Binder variants against a bacterial luciferase-like domain-containing protein

Target sequence: MAAFFGFHMPTFTFPGVPNDRLFDSVVDNAKAAEDAGFDLITVMDHFYQIRGIGPETEPMMEAYTTLSALATQTSRVKLGTLVTGVTYRNPALLAKMVTTLDVISKGRAILGIGAAWNEDEHMGYGFEFPPIAQRMDRLGEALTIAKLMFTQDRPSFEGTYYRINRALNVPRPVQPGGPKILVGGGGERRTLRLLAEHGDIGHWFGGNLEDLKRKKKVFEEHCAAVNRDPSEVLLTVGLTLVLAENEKDAKALMDGMTPERRAMAITVNVPQAAEVLGQYMDAGFGGFTFNNNVLQTKESIALAGELIKVVRGSAVPV

Starting binder sequence: DELLEEIFELLEKAVSLMEKPFDDDEELLKEIRKTLNEILDKTVENFGGDNIYIIIFVHNMREAL

Predicted structure:
């Protein structure tokens, strides 16, 4: 089984690039990632640049308009968010938008969705930001509505928070059964239950393989509780990948890190990175996402492409 | 470095809290967010963007909420 690789673009800041050429830089990175062998390109569903990545005054392009434009500039990669906040759009509208992306991209859309978290952004744009228990209830209803809108003719649904009444979604998605659904978030009571019930792809953030193994066990318990075969869900891990050009540079970076800092990121050459990813794959994690704010150059993206080739060349038979 | 040790102690706290059912407990979720924001603020204030790995790791934990 070949490993699945995602290229996540959390930033739209490019040195020396004015706003009217901003998207040219986005396209350049997306095409480099596609050429490198990535299977998926994602953007965040935010309206502000977020703390940690950059000041809120840095650019943040709206997710679905950006993905639709990228769909016309790419030919193979899947396209989605990592991940859409459930609170930002009516779920029937979201299903229509994702269906439209699927048509534009000729069957490459993925719906990534989660409970949302950014209160400041909600307040700034005037969105309701209810407590987490309600956001999880909304997420469950939105997942149900999305599947209905992708697969049925004129479905109806009456939930606590959302409803559709013989909703029409034409054209239908290009992908049989509709776009794959990625449920984001690692909450072990509500979120992993929704993944077991509704999801095709799980996405968790890495750095501690033993904790991820434990979380996978919790997910499998949810699957058993709802009579879901857990092998139907692709489990993916977000890793901070820092590839050095050679063994000397990788060693210098590692030697300069504390043990705690080393746990935060993979700072290795290609063979060493492939071995680390192999450990995750042996544990049942079939895919990985890497951040563009670390892979910011054609050279670093191409080096990630060499990693992809090595990992695929050593993939375990299905 | 004593400041890095403080940051990693806060990271351990955040990890421990995130093993609990935060997706069903608003007060726990608020405590997690407060802890993550404290880590980010201390990192940015004392290292700027130079320790991007702590920043990205904590940010990814926040996105997992």
């Amino acid at each position: 089984m070949a490993a699945f690789f995602g290229f996540h673009m959390p930033t739209f800041t490019f040195p020396g690039v004015p706003n009217d050429r901003l998207f040219d830089s986005v396209v350049d990175n997306a095409k480099a990632a596609e050429d490198a062998g990535f299977d998926l390109i994602t953007v965040m569903d935010h309206f502000y640049q977020i703390r940690g990545i950059g000041p809120e005054t840095e650019p943040m392009m709206e997710a679905y308009t950006t993905l639709s434009a990228l769909a016309t500039q790419t030919s193979r990669v899947k396209l989605g968010t990592l991940v859409t906040g459930v609170t930002y759009r009516n779920p029937a509208l979201l299903a229509k938008m994702v269906t439209t992306l699927d048509v534009i991209s000729k069957g490459r859309a993925i719906l990534g969705i989660g409970a949302a978290w950014n209160e400041d952004e909600h307040m700034g744009y005037g969105f309701e930001f209810p407590p987490i228990a309600q956001r999880m209830d909304r997420l469950g209803e939105a997942l149900t509505i999305a599947k209905l809108m992708f697969t049925q003719d004129r479905p109806s649904f009456e939930g606590t928070y959302y409803r559709i009444n013989r909703a029409l979604n034409v054209p239908r998605p290009v992908q049989p059964g509709g776009p794959k659904i990625l449920v984001g978030g690692g909450g072990e009571r509500r979120t992993l239950r929704l993944l077991a019930e509704h999801g095709d792809i799980g996405h968790w953030f890495g750095g501690n393989l033993e904790d991820l193994k434990r979380k996978k066990k919790v997910f499998e318990e949810h699957c058993a509780a709802v009579n879901r075969d857990p092998s139907e869900v692709l489990l993916t891990v977000g890793l901070t990948l820092v590839l050095a050009e050679n063994e000397k540079d990788a060693k210098a970076l590692m030697d300069g890190m504390t043990p705690e800092r080393r746990a935060m990121a993979i700072t290795v050459n290609v063979p060493q990175a492939a071995e680390v990813l192999g450990q995750y794959m042996d544990a049942g994690f079939g895919g990985f996402t890497f951040n563009n704010n670390v892979l910011q150059t054609k050279e670093s993206i191409a080096l990630a492409g060499e990693l992809i080739k090595v990992v695929r060349g050593s993939a375990v038979p299905v | 470095d004593e400041l890095l040790e403080e940051i990693f102690e806060l990271l351990e706290k955040a990890v421990s809290l995130m093993e609990k059912p935060f997706d069903d407990d608003e007060e726990l979720l608020k405590e997690i967010r407060k802890t993550l924001n404290e880590i980010l603020d201390k990192t940015v204030e004392n290292f700027g963007g130079d320790n991007i790995y702590i920043i990205i790791f904590v940010h990814n934990m926040r996105e997992a909420l």

All structures and affinity changes described here are computed predictions, with no experimental measurements behind them.

Problem: The starting binder is the first reference. What is the effect of asparagine in place of its Asp23?

Solution: Predicted affinity decreases sharply, and the reference stays. Asp23 sits in a binder loop against target Arg189 and Arg190, hydrogen bonding to target Thr191 and the backbone of Arg190 and Thr191. The variant cannot be placed reliably on the target. Asparagine is similar in size but neutral, which suggests that the negative charge matters.

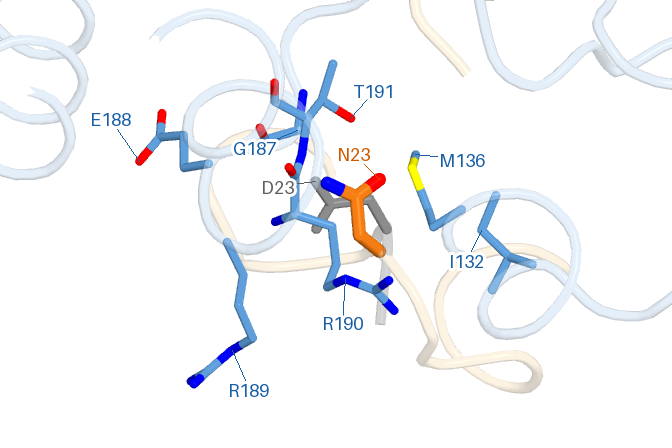
Asparagine (orange) in place of Asp23 (gray), overlaid on the reference pose, with target residues including Arg189, Arg190 and Thr191 in blue. Here and below, any dashes link polar atoms that lie close in one sampled model; the text follows the consensus of the predictions, so the two can differ.

Problem: How does a binder fare with serine in place of Phe22, glycine in place of Asp23 and methionine in place of Val44?

Solution: The combination is computed to be strongly unfavorable and is dropped. Its binding position is uncertain. It removes both the Asp23 carboxylate and the neighboring ring that rests on target Gly187, while Val44 in helix 2 has no steady contact to lose. The missing aspartate is a plausible cause, though not an isolated one.

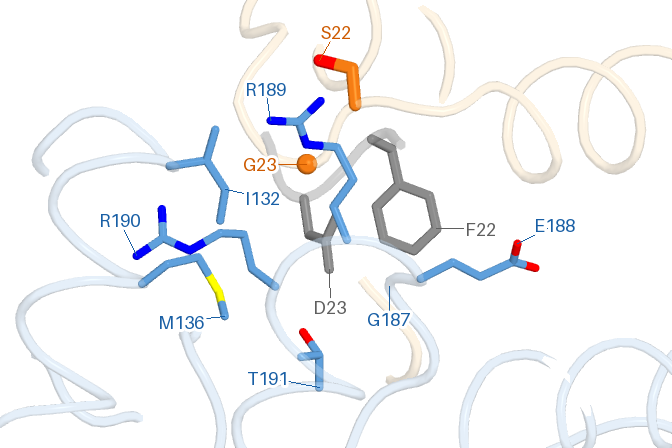
Glycine in place of Asp23 and serine in place of Phe22, near target Gly187 and Arg190.

Problem: What follows from threonine in place of Phe8 in binder helix 1?

Solution: Predicted affinity is essentially unchanged, so Phe8 stays. The ring only grazes target Thr258, and threonine makes no lasting contact, so little appears to be lost.

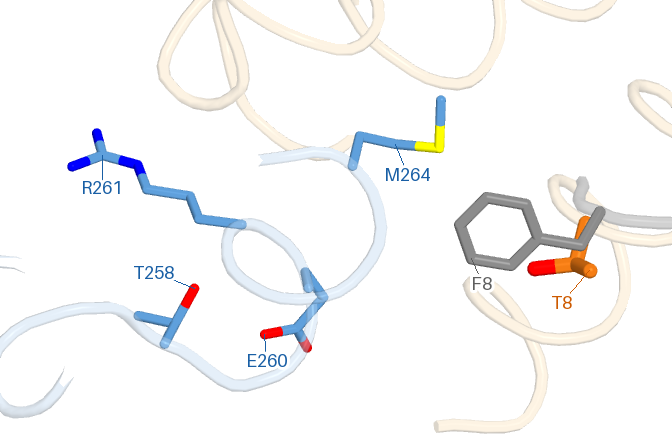
Threonine in place of Phe8, near target Thr258 and Arg261.

Problem: What if the binder has tyrosine in place of Phe22, alanine in place of Asp25 and glutamine in place of Glu26?

Solution: These edits are expected to reduce affinity greatly, and none is kept. In the reference, Phe22 meets target Gly187, Asp25 brushes target Ile132, and Glu26 lies against target Pro131 while hydrogen bonding to the Ile132 backbone. The variant has no dependable bound arrangement. Removing two negative charges near an arginine-rich surface may contribute.

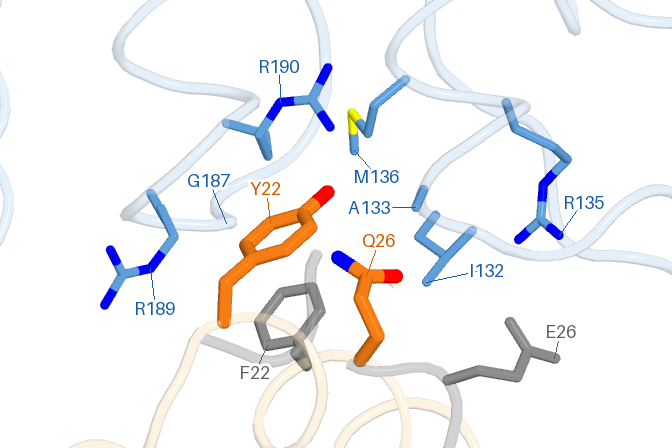
Tyrosine in place of Phe22 and glutamine in place of Glu26, overlaid on the reference pose near target Ile132 and Gly187.

Problem: How does phenylalanine in place of Leu40, in binder helix 2, compare?

Solution: The edit is computed to be neutral and is set aside. Leucine contacts target Gly52, and the ring also reaches target Arg51, while binder Arg33 meets target Trp117. The added contact brings no evident benefit.

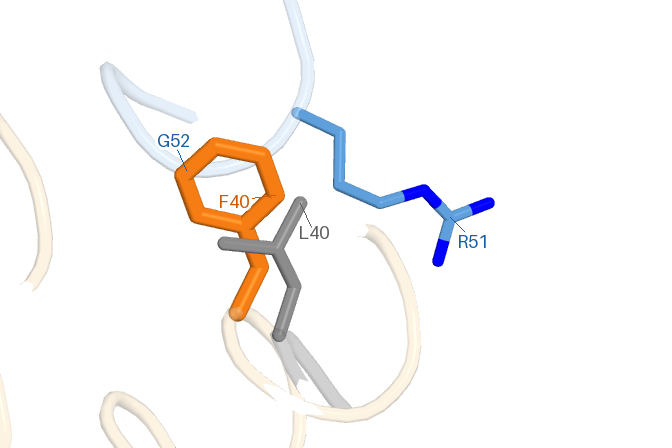
Phenylalanine in place of Leu40, beside target Arg51 and Gly52.

Problem: What does glycine in place of Ile55 do in binder helix 3?

Solution: Predicted affinity increases, and this variant becomes the reference. Isoleucine presses against target Gly52, whereas glycine hardly reaches it, and binder His59 gains contact with target Met44. Glycine usually destabilizes helices, but removing bulk here may let the helix settle more comfortably against the target.

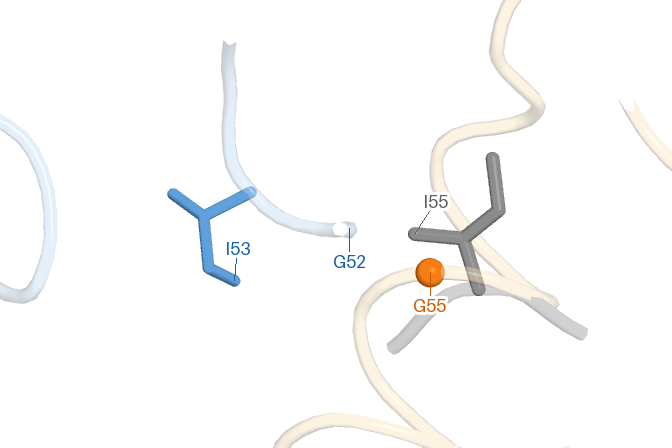
Glycine in place of Ile55, beside target Gly52 and Ile53.

Problem: What happens when binder helix 3 takes phenylalanine in place of Ile54, leucine in place of His59 and glycine in place of Glu63?

Solution: Predicted affinity decreases steeply, so the reference stands. Position 54 remains marginal, but Leu59 loses target Met44 while retaining target Ile53. Gly63 gives up hydrogen bonds to target His46 and Trp117 and most contact with target Phe205. A less well filled site is a likely explanation, though the blame cannot be divided among the edits.

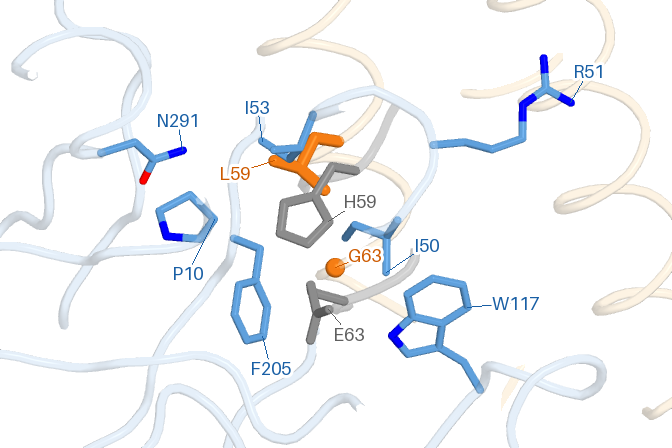
Leucine in place of His59 and glycine in place of Glu63, near target Ile53, Trp117 and Phe205.

Problem: What comes of glutamate in place of Asp41 in binder helix 2?

Solution: This edit is expected to reduce affinity, and Asp41 stays. Its salt bridge with target Arg51 dwindles to a glancing contact, and binder Leu11 loses target Met264. Since the charge is the same, the longer side chain probably fits the spacing less well.

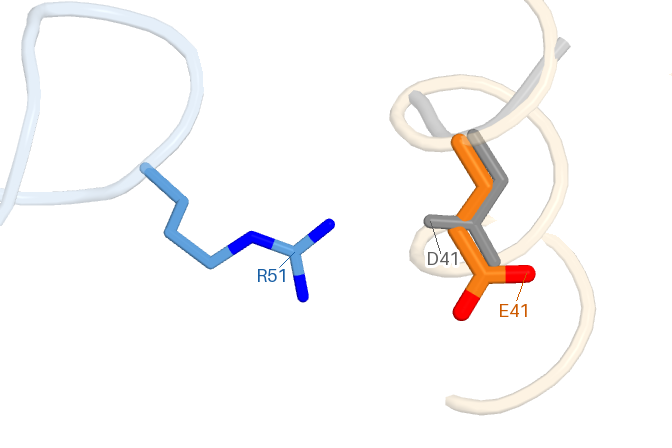
Glutamate in place of Asp41, beside target Arg51.

Problem: How does the binder respond to isoleucine in place of Glu63?

Solution: The edit is computed to be favorable and joins Gly55 in the reference. Glutamate's hydrogen bonds to target His46 and Trp117 give way to packing against target Leu82. Binder Val15 also gains target Phe205, and binder Glu19 hydrogen bonds to target Asn208. Burying a charge is costly, so a nonpolar side chain that still fills space, unlike glycine, may suit this pocket better.

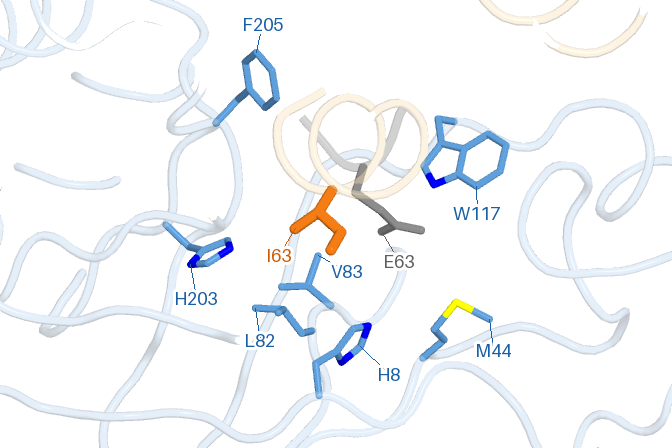
Isoleucine in place of Glu63, near target Leu82, Trp117 and Phe205.

Problem: What results from tyrosine in place of Ile52, tryptophan in place of Phe57 and tyrosine in place of Asn60, all in binder helix 3?

Solution: Predicted affinity stays about level, and the reference is retained. Position 52 trades target Asn293 and Val294 for Glu260. Trp57 and Tyr60 hydrogen bond to the target backbone at Met264 and Thr289, respectively, but the bond from Asn60 to target Thr240 disappears. Gains and losses may cancel.

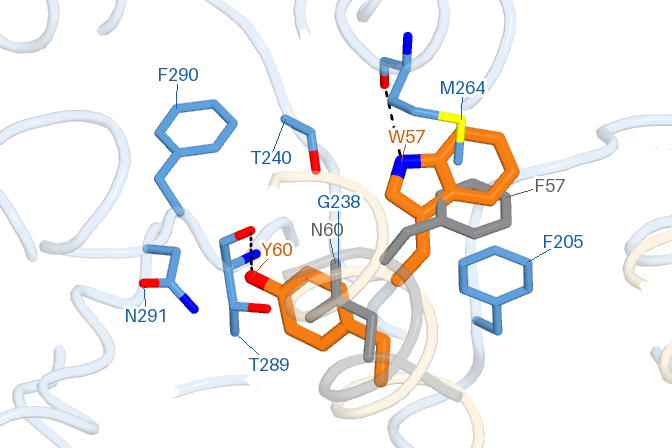
Tyrosine in place of Asn60 and tryptophan in place of Phe57, near target Phe205, Met264 and Thr289.

Problem: What is the effect of aspartate in place of Ile56 in binder helix 3?

Solution: Aspartate is expected to enhance affinity and is carried forward. Isoleucine lies against target Thr240, Asn291, Asn293 and Val294, a largely polar patch. Aspartate keeps most of that packing and hydrogen bonds to the threonine and both asparagines, apparently satisfying groups that a hydrocarbon can only cover.

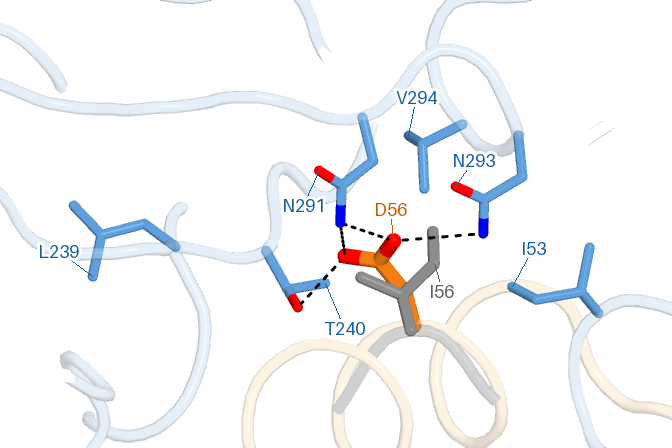
Aspartate in place of Ile56, among target Thr240, Asn291 and Asn293.

Problem: How does glutamine in place of Asp23 fare in the binder loop?

Solution: Predicted affinity decreases, so Asp23 remains. Glutamine preserves the hydrogen bonds to target Thr191 but loses those to the backbone of target Arg189 and Arg190. Together with the asparagine variant, this suggests that the site prefers a short, negatively charged side chain.

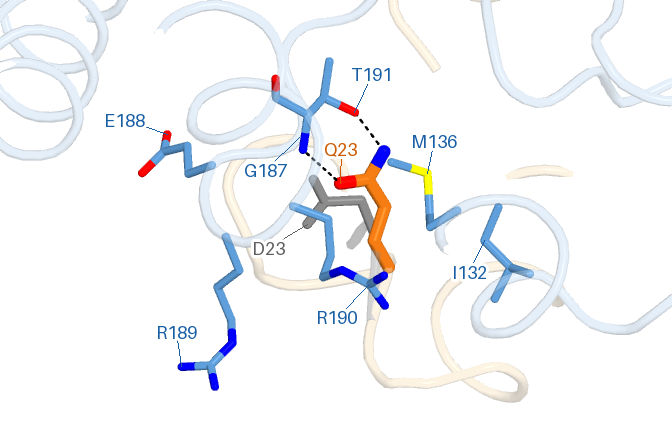
Glutamine in place of Asp23, near target Arg189, Arg190 and Thr191.

Problem: What if the binder carries isoleucine in place of Leu11, lysine in place of Gly49 and isoleucine in place of Phe57?

Solution: No appreciable change in affinity is predicted, and the variant is not adopted. Ile11 sits more firmly on target Met264, while Ile57 keeps target Thr240 and exchanges Met264 and Ala265 for Phe205. Lys49, in a loop, brings positive charge near target Lys248, which could offset any packing gain.

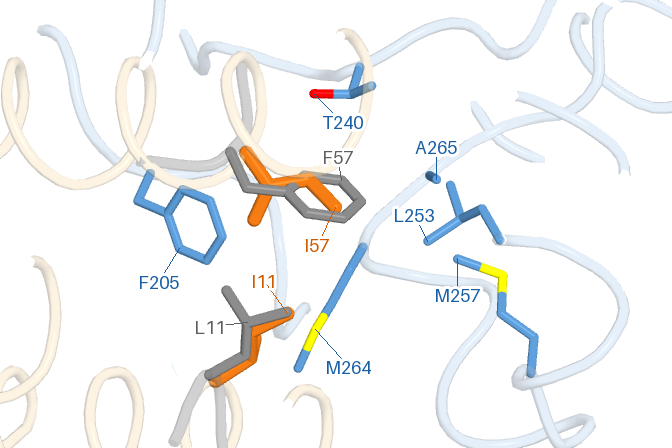
Isoleucine in place of both Phe57 and Leu11, near target Phe205, Thr240 and Met264.

Problem: How does a binder with glycine in place of Glu19, aspartate in place of Asn37 and proline in place of Ile52 compare?

Solution: The set is computed to be roughly neutral, leaving the reference as it is. Gly19 loses a hydrogen bond to target Asn208 but removes a negative charge near target Asp211, possibly an even trade. Position 37 still only skims target Arg51, and Pro52 loosens contact with target Val294.

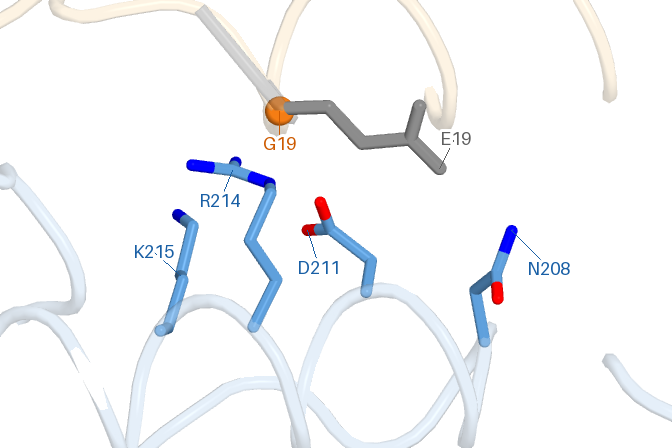
Glycine in place of Glu19, near target Asn208, Asp211 and Arg214.

Problem: What does arginine in place of Glu19 do in binder helix 1?

Solution: Predicted affinity hardly moves, and Glu19 stays. Arginine turns the like-charge pairing with target Asp211 into a salt bridge, but hydrogen bonds to target Asn208 and Arg214 vanish, perhaps erasing the advantage.

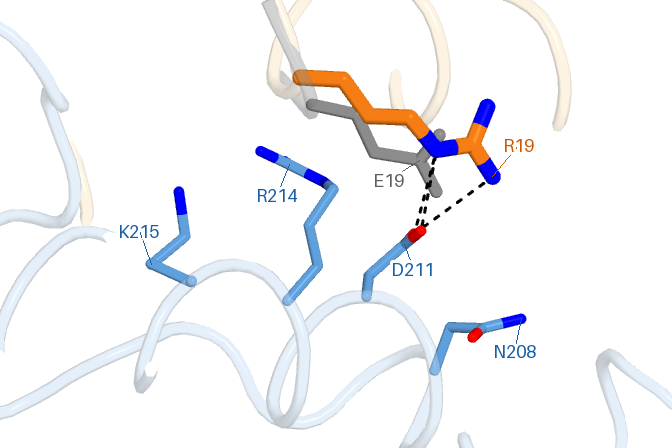
Arginine in place of Glu19, near target Asn208 and Asp211.

Problem: What follows from glutamate in place of Asn37 in binder helix 2?

Solution: Affinity is expected to remain much the same, so the edit is not kept. A faint contact with target Arg51 becomes a salt bridge. That arginine already pairs with binder Asp41, so another acidic partner may add little.

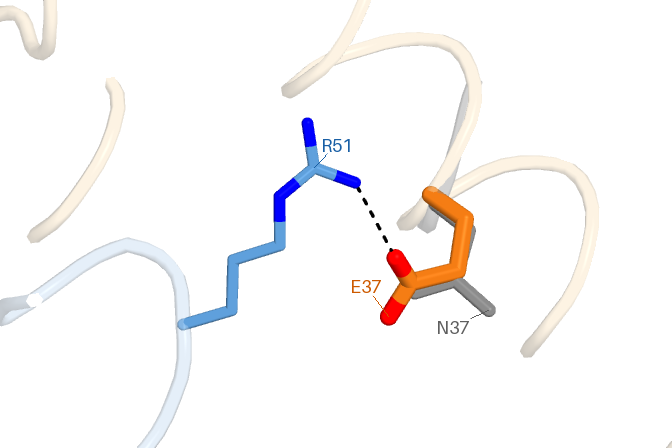
Glutamate in place of Asn37, beside target Arg51.

Problem: What happens to the binder with isoleucine in place of Arg33, arginine in place of Asn46 and isoleucine in place of Phe57?

Solution: Predicted affinity increases, and all three edits enter the reference. In helix 2, Ile33 removes a positive charge near target Arg135 and lightly touches target Trp117, while position 46 has no steady contact before or after. Ile57 keeps target Thr240 and Met264 and trades Ala265 for Phe205. Relief of repulsion is a plausible reason, especially as Ile57 also appears in a neutral combination, but no edit is isolated.

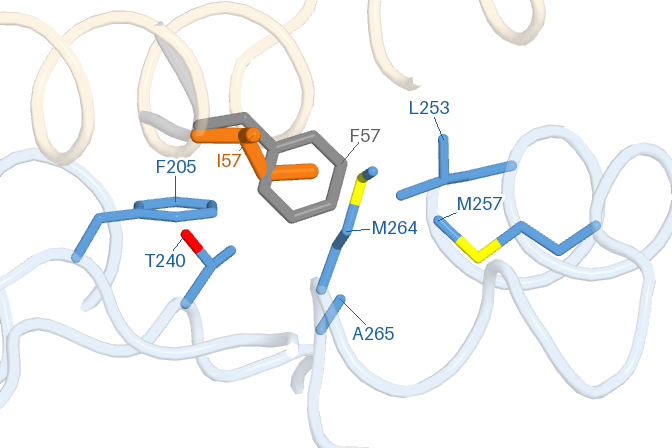
Isoleucine in place of Phe57, near target Phe205, Thr240 and Met264.

This last variant is the best overall, with predicted affinity far above that of the starting binder and a confidently modelled interface. It carries Ile33, Arg46, Gly55, Asp56, Ile57 and Ile63.

Final binder sequence: DELLEEIFELLEKAVSLMEKPFDDDEELLKEIIKTLNEILDKTVERFGGDNIYIGDIVHNMRIAL

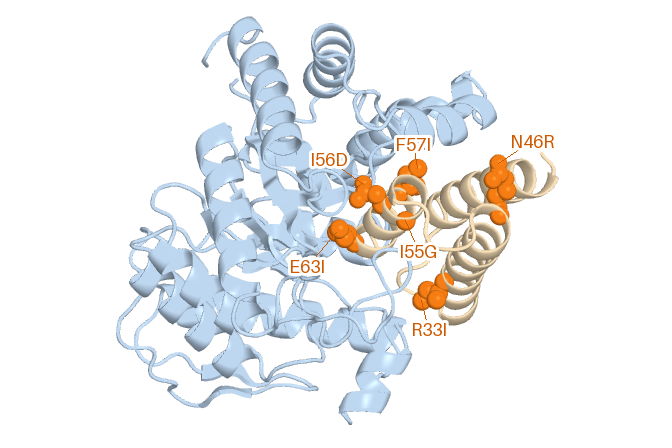
The whole final complex, with the target pale blue, the binder pale orange and side chains that differ from the start as orange spheres.

The predictions favor a binder that engages this target through an acidic loop and helix 3. In the loop, Asp23 hydrogen bonds to target Arg190 and Thr191, and every variant replacing it is computed to be unfavorable. Binder Phe22, Asp24 and Glu26 add nearby contacts, although their individual worth is untested. In helix 2, the short Asp41 suits target Arg51, and an uncharged residue at binder position 33 may suit the neighborhood of target Arg135.

Along helix 3, the predictions favor minimal bulk at position 55, a hydrogen-bonding aspartate at 56 and a nonpolar side chain at 63 against target Leu82. Binder Tyr53, His59 and Asn60 supply both packing and hydrogen bonds, while position 57 appears to accept several hydrophobic shapes. The changes to avoid are neutralizing Asp23, lengthening Asp41 and, less certainly, replacing His59 while emptying position 63. Extra aromatic bulk at binder position 40 and new salt bridges from positions 19 or 37 bring no predicted gain in affinity.